Mutating a nanobody against a HEAT repeat protein

The target is a HEAT repeat domain-containing protein from Candidatus Thorarchaeota.

Target sequence: MPSPEWNRFLENYFGDPYMMWHDGIDEKSVTFLKGKEREKAEDMLIDLLEEGSRYGAIGLRELRSDKAVPILEVLLNDSPGTLAIEIAVALSLIKNSLEYVPKIITALKESRFWFVRIDAARALRRFPSEKVLTSLFETVAKDPDYLVRNHASESILFLHGLQPNISMHKEIFRLMIIEFNPKDKSSIKDALRQYRRCADMIRELVERDGQLRKGPIIEDIWHWKD

Starting nanobody, numbered sequentially along the chain: QVQLVESGGGLVQSGDSLRLSCTASGRLSNFIELGWYRQAPGKRRELVADIVIGISINYADSVKGRFTISRDNTKDTVYLQMNSLKPEDTAVYYCNAVGIESTREYWGKGTQVTVSS

Here is the predicted structure of the unmutated complex.
């Protein structure tokens, strides 16, 4: 009979794609598997990855699957958006390597989809470096989507050991949520000026109250306190 | 692989209506975004309408109030209802979808809409 851990793994990694995306999954569910169940799960996650699922990459990341490294590397170059981000993160953690971080920065800067840029901004909180910080600050100052600016700012806070909740900082948050009329060039210019000021205030905040976390890679991005 | 097949284009007169359909080879629940784009001769492809599932429906300013995007999950089909058509709406209309698990984009081959005076 399958273990309870096996059933929880299946519910989280092989559930309804919309609900998994909308509600998130328990990524660590695969880590409780042992023995033959763990080996079978690894093989199933490789198959899932080859079908183009980000959850294949996430699961193989959580398993630290050395076996998956060759296929992760092959697929990275042909994968779009969020799939590429999750493959890059998986390779970074499995190999303890920063060589894949540029793929994540490119997705943040260049994807036309705000939901991909959010995924990139969140992923970058694992990588405390000047290049990552520069890209996150540029995102706060320039991204047209409030949610992307929000997630970039929270990754900056996290990287400096501060609670990743920008709404706690009322003056910064007021600037971040400013809307613009996309048909009015004056409105756009005013919003960009305010977003630049927002980025400057975040820089002042983290310089005053934070300290950049030590790298090269932060494995637990769900706990901001050390 | 996901395939998107458009239908419903044609030649109509100014003021007429058309309904475009886009049928996916897989379930619509496999996508984050479903949309319609168009490209007129000599112009860049532009967004006409999209649905980000569970979040938003967006329209280009030039079509607001005249066009409606909708979907039927039982038929795995996305629609674009185009009312009060103008010669300026003449273009090839493309169906677009973004996969939920990969964020890979899929494009149909397009369907021609021509609006005469």
């Amino acid at each position: 009979m399958p273990s309870p851990e096996w059933n929880r793994f299946l519910e989280n990694y092989f559930g309804d794609p919309y609900m998994m995306w909308h509600d998130g999954i328990d990524e660590k569910s695969v880590t409780f598997l042992k023995g033959k169940e763990r080996e079978k799960a690894e093989d199933m996650l490789i198959d899932l990855l080859e079908e183009g699922s980000r959850y294949g990459a996430i699961g193989l990341r959580e398993l630290r699957s050395d076996k998956a490294v060759p296929i992760l590397e092959v697929l990275l170059n042909d994968s779009p958006g969020t799939l590429a981000i999750e493959i890059a993160v998986a390779l970074s953690l499995i190999k303890n390597s920063l060589e894949y971080v540029p793929k994540i920065i490119t997705a943040l800067k260049e994807s036309r989809f705000w939901f991909v840029r959010i995924d990139a901004a969140r992923a970058l909180r694992r990588f405390p470096s000047e290049k990552v910080l520069t890209s996150l600050f540029e995102t706060v100052a320039k991204d047209p989507d409030y949610l992307v600016r929000n997630h970039a700012s929270e990754s900056i806070l996290f990287l400096h050991g501060l609670q990743p909740n920008i709404s706690m900082h009322k003056e910064i948050f007021r600037l971040m949520i400013i809307e613009f009329n996309p048909k009015d060039k004056s409105s756009i210019k005013d919003a960009l000026r305010q977003y630049r000021r927002c980025a400057d205030m975040i820089r002042e905040l983290v310089e005053r109250d934070g300290q950049l976390r030590k790298g090269p890679i932060i494995e637990d991005i769900w706990h901001w306190k050390d | 692989q996901v395939q998107l097949v458009e239908s419903g284009g044609g030649l109509v007169q100014s003021g007429d209506s058309l309904r475009l359909s886009c049928t996916a080879s897989g379930r619509l629940s496999n996508f984050i975004e479903l949309g319609w784009y168009r490209q007129a001769p000599g112009k860049r492809r532009e967004l006409v309408a999209d649905i980000v599932i569970g979040i938003s429906i967006n329209y280009a300013d030039s079509v607001k109030g005249r066009f409606t995007i909708s979907r039927d999950n039982t038929k795995d089909t996305v629609y674009l209802q185009m009312n009060s058509l103008k010669p300026e709406d003449t273009a090839v209309y493309y169906c677009n979808a973004v996969g939920i698990e990969s964020t890979r984009e899929y494009w149909g081959k397009g369907t021609q809409v021509t609006v005469s005076s």

Every structure here is modeled, so read each effect on binding as a prediction, not a measurement.

1. The E33->S/I53->L variant will presumably bind far more weakly than the running best, the starting nanobody. In that design, E33 of CDR1 has no steady target contact, while I53 of CDR2 rests against target Y18. The variant finds no reliable binding position, and with two simultaneous mutations we cannot assign the loss to either.

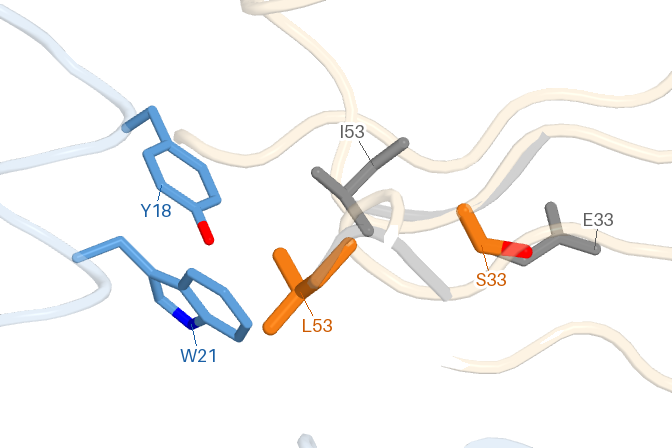
E33->S/I53->L laid onto the earlier pose near target Y18 and W21, with old side chains gray, new ones orange and target residues blue. Dashes in these pictures mark polar contacts in a single prediction; only those that persist from model to model count as bonds in the text.

2. The predicted effect of I100->W on affinity is strongly detrimental. In CDR3, I100 nestles against target P17, Y18 and W21 and makes a backbone hydrogen bond with target R54. Tryptophan is also hydrophobic, yet no convincing complex forms, perhaps because this patch needs a particular shape.

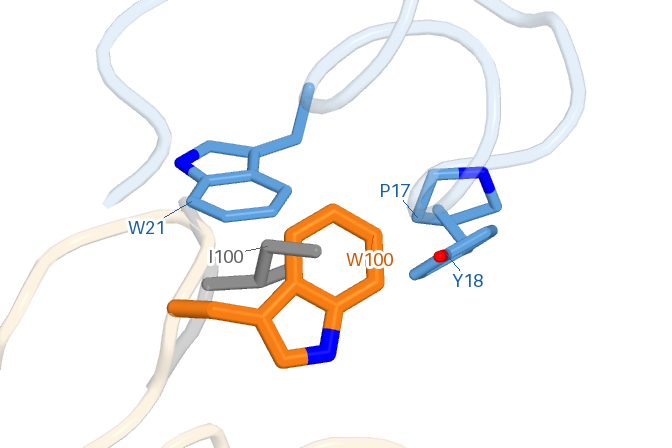
I100->W beside target P17, Y18 and W21.

3. Here is what T103->E does in the model: it lowers affinity sharply. T103 of CDR3 hydrogen-bonds to the backbone of target T82 and lies against T82, F115 and V116. The variant's placement is uncertain, but a long, charged side chain plausibly cannot reproduce threonine's short polar contact in these largely nonpolar surroundings.

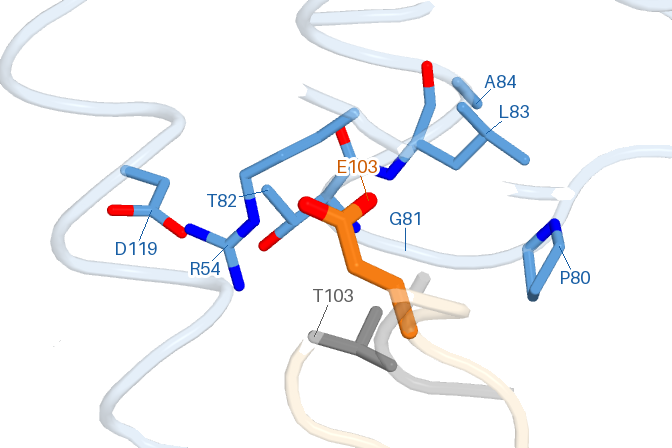
T103->E laid onto the earlier pose, with target residues including T82, L83 and D119.

4. For S102->F, the binding outlook is likely very negative. S102, also in CDR3, touches target L83, and their backbones share a hydrogen bond. With phenylalanine, no dependable pose emerges. Backbone pairing brings two chains close together, so there may be little room for a ring.

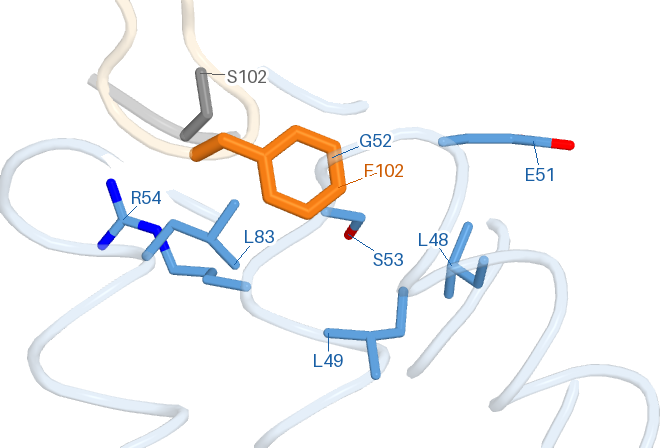
S102->F laid onto the earlier pose, with target residues including S53, R54 and L83.

5. The E101->I variant is predicted to bind much less tightly than the running best. E101 of CDR3 lies against target P17, S53 and Y55, hydrogen-bonds to S53 and pairs its backbone with that of R54. Isoleucine leaves the complex poorly defined. It both removes the carboxylate and adds a branch next to the backbone, and this round cannot separate those effects.

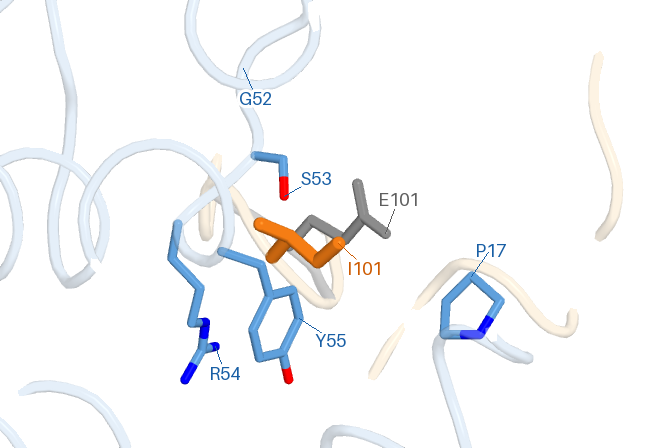
E101->I laid onto the earlier pose near target P17, S53, R54 and Y55.

6. The S102->Q variant will presumably show far weaker binding than the running best. Glutamine is polar like serine, but the model no longer settles on a complex that preserves the pairing with target L83. Since an aromatic and a polar replacement both fare badly, size is the likelier constraint.

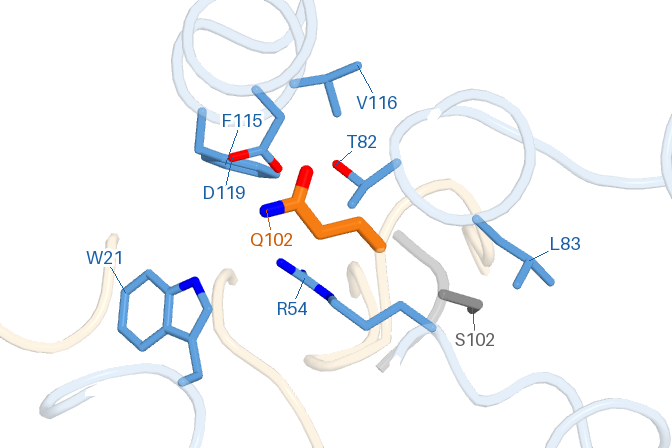
S102->Q laid onto the earlier pose, with target residues including R54, L83 and F115.

7. The expected effect of I100->F on affinity is severely detrimental. Phenylalanine might seem a natural partner for the rings of target Y18 and W21, but it yields no trustworthy pose. Like tryptophan, it is flat and rigid, and may not follow the surface that isoleucine fits.

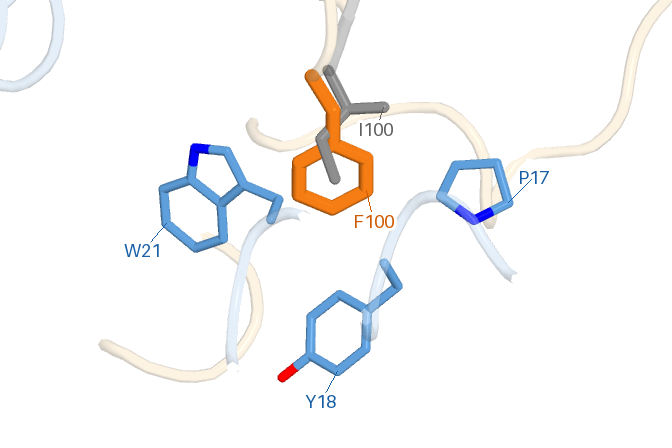
I100->F beside target P17, Y18 and W21.

8. In the model, I53->M/T103->I lowers affinity drastically. Methionine changes the side chain facing target Y18, while isoleucine removes the hydroxyl available to the backbone of target T82. The nanobody has no clear placement afterward, and either mutation could be responsible.

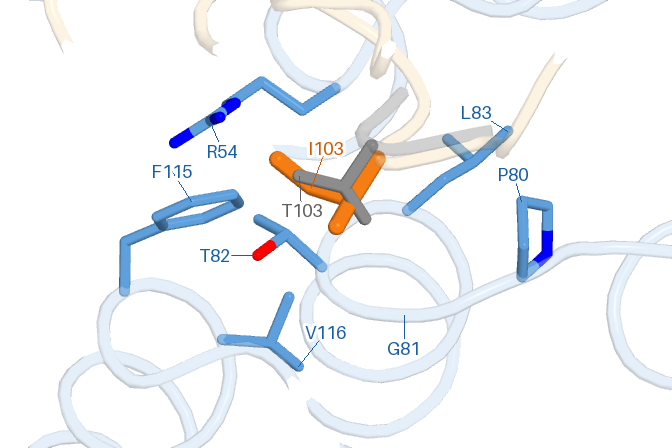
T103->I laid onto the earlier pose near target T82, L83, F115 and V116.

9. The binding outlook for I100->V is likely very negative. Valine is just one carbon smaller, yet the fit against target P17, Y18 and W21 gives way to an uncertain complex. With larger and smaller residues both losing, this site appears to need isoleucine's shape quite precisely.

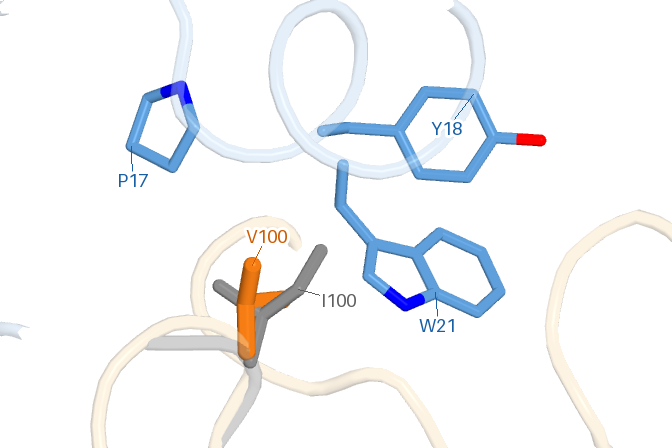
I100->V laid onto the earlier pose near target P17, Y18 and W21.

10. The I32->L variant is predicted to bind less tightly than the running best, a clear loss though milder than the earlier ones. At this CDR1 position, both isomers contact target W21 and F115. The unchanged partners do not explain the difference.

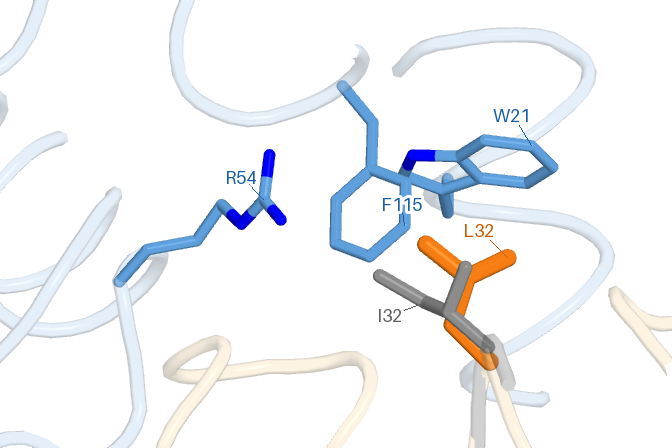
I32->L beside target W21, R54 and F115.

11. The T103->V variant will presumably bind far more weakly than the running best. Valine nearly matches threonine's shape, with a methyl replacing the hydroxyl, yet gives no reliable complex. This close comparison suggests that the hydrogen bond to the backbone of target T82 matters greatly.

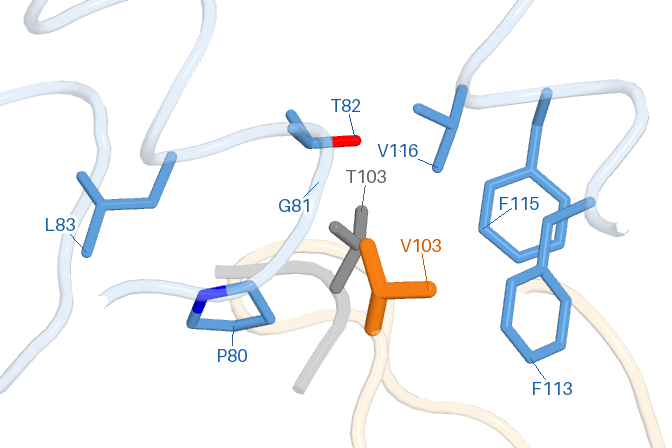
T103->V with target residues including T82, F115 and V116.

12. The predicted effect of I100->V/T103->L on affinity is strongly detrimental. The pair trims the side chain against target P17, Y18 and W21 and removes the hydroxyl near target T82, leaving the pose unresolved. Because I100->V loses heavily alone, we learn little about leucine at 103.

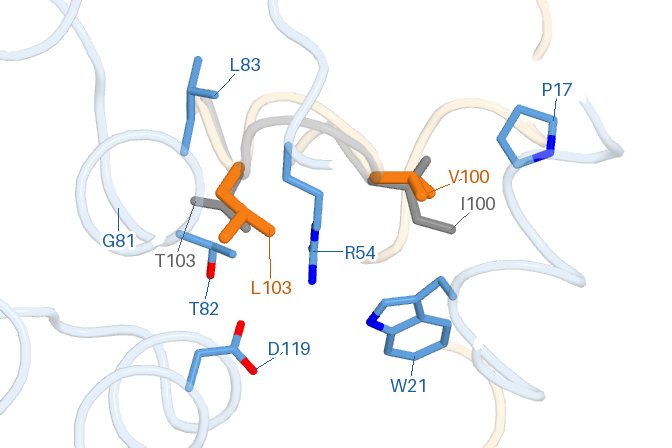
I100->V/T103->L laid onto the earlier pose, with target residues including P17, W21 and T82.

13. Here is what E101->L does in the model: it raises affinity, and the variant becomes the running best. Leucine keeps the contacts with target P17, S53 and Y55 and the backbone pairing with R54, while giving up the hydrogen bond to S53 and another involving R54. A nonpolar side chain may suit the proline and tyrosine rings better. Why, then, does isoleucine lose in round 5? Leucine, like glutamate, is unbranched at its first side-chain carbon, which may leave the backbone pairing undisturbed.

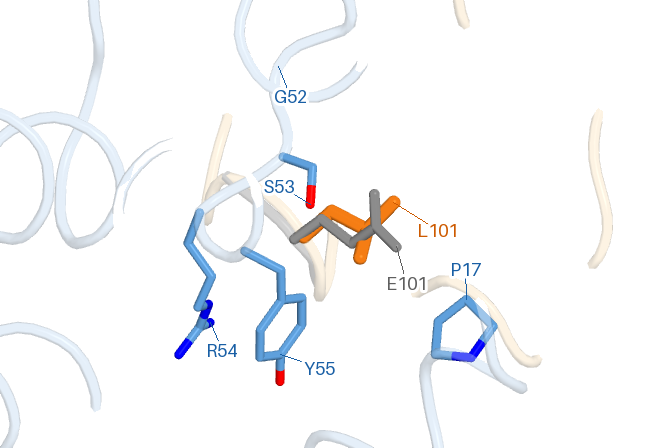
E101->L beside target P17, S53, R54 and Y55.

14. For S56->R, added to E101->L, the binding outlook is likely positive. S56 of CDR2 has no steady target contact, whereas arginine lies against target W114 and forms a salt bridge with target D145. Its length and positive charge probably let it use both the aromatic ring and the nearby acid. This variant is the new running best.

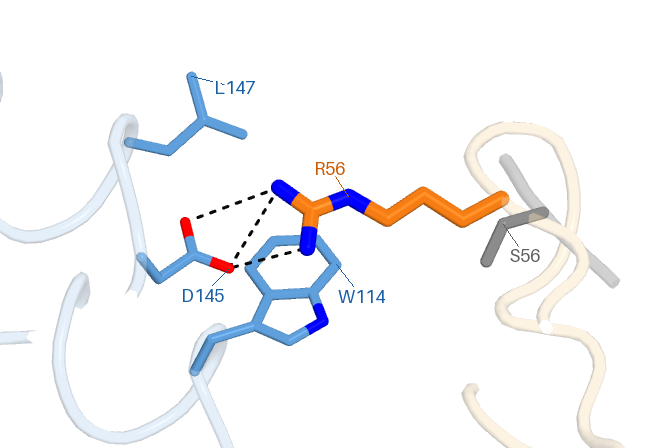
S56->R beside target W114, D145 and L147.

15. The E33->S/V52->S variant is predicted to bind more tightly than the running best, and both mutations are kept. By this stage binder E33 touches target F115, as does its serine replacement. In CDR2, V52 contacts target W114 and F115, while S52 retains only W114. Binder I53 also gains a contact with target W21, and binder I55 loses its contact with W114. Smaller side chains may let the loops resettle, but neither mutation can be credited alone. E33->S also appears in round 1, so it is evidently tolerated in at least some settings.

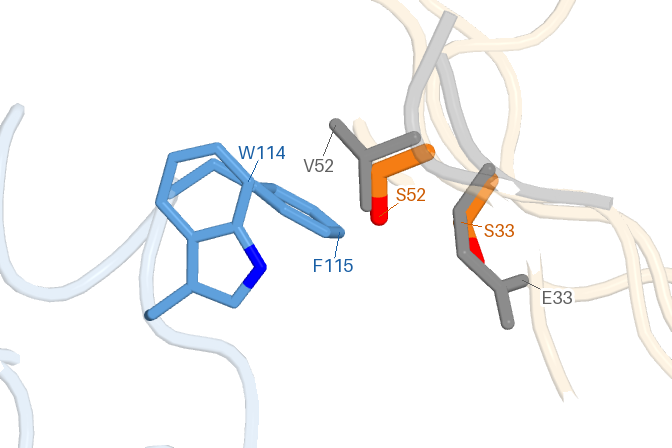
E33->S/V52->S beside target W114 and F115.

The best design overall carries E33->S/V52->S/S56->R/E101->L. It has a well-defined modeled interface and is predicted to bind far better than the start.

Final nanobody: QVQLVESGGGLVQSGDSLRLSCTASGRLSNFISLGWYRQAPGKRRELVADISIGIRINYADSVKGRFTISRDNTKDTVYLQMNSLKPEDTAVYYCNAVGILSTREYWGKGTQVTVSS

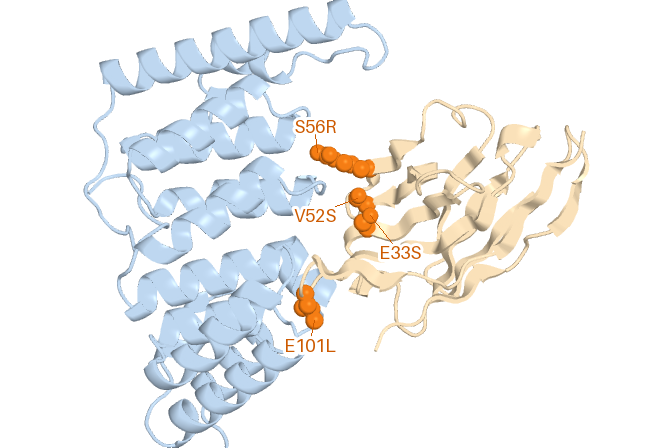
The whole final complex, with the target pale blue, the binder pale orange and the changed side chains as orange spheres.

What does this target want? The predictions favor a closely fitted CDR3: isoleucine at 100 against target P17, Y18 and W21, leucine at 101 against P17 and Y55, a small serine at 102 beside L83, and threonine at 103 for the backbone of T82. Outside CDR3, they favor isoleucine at 32 against target W21 and F115, arginine at 56 reaching W114 and D145, and serines at 33 and 52 taken together.

Other modeled contacts go untested by mutation: binder Y37 and E105 bond to target R112, binder V98 lies against target F113 and F115, and binder R27 forms a salt bridge with target D16.

The predictions argue against aromatics or valine at 100, isoleucine at 101, larger residues at 102, losing the hydroxyl at 103, and leucine at 32. Even a conservative swap can be costly here, so they reward matching shape as well as chemistry.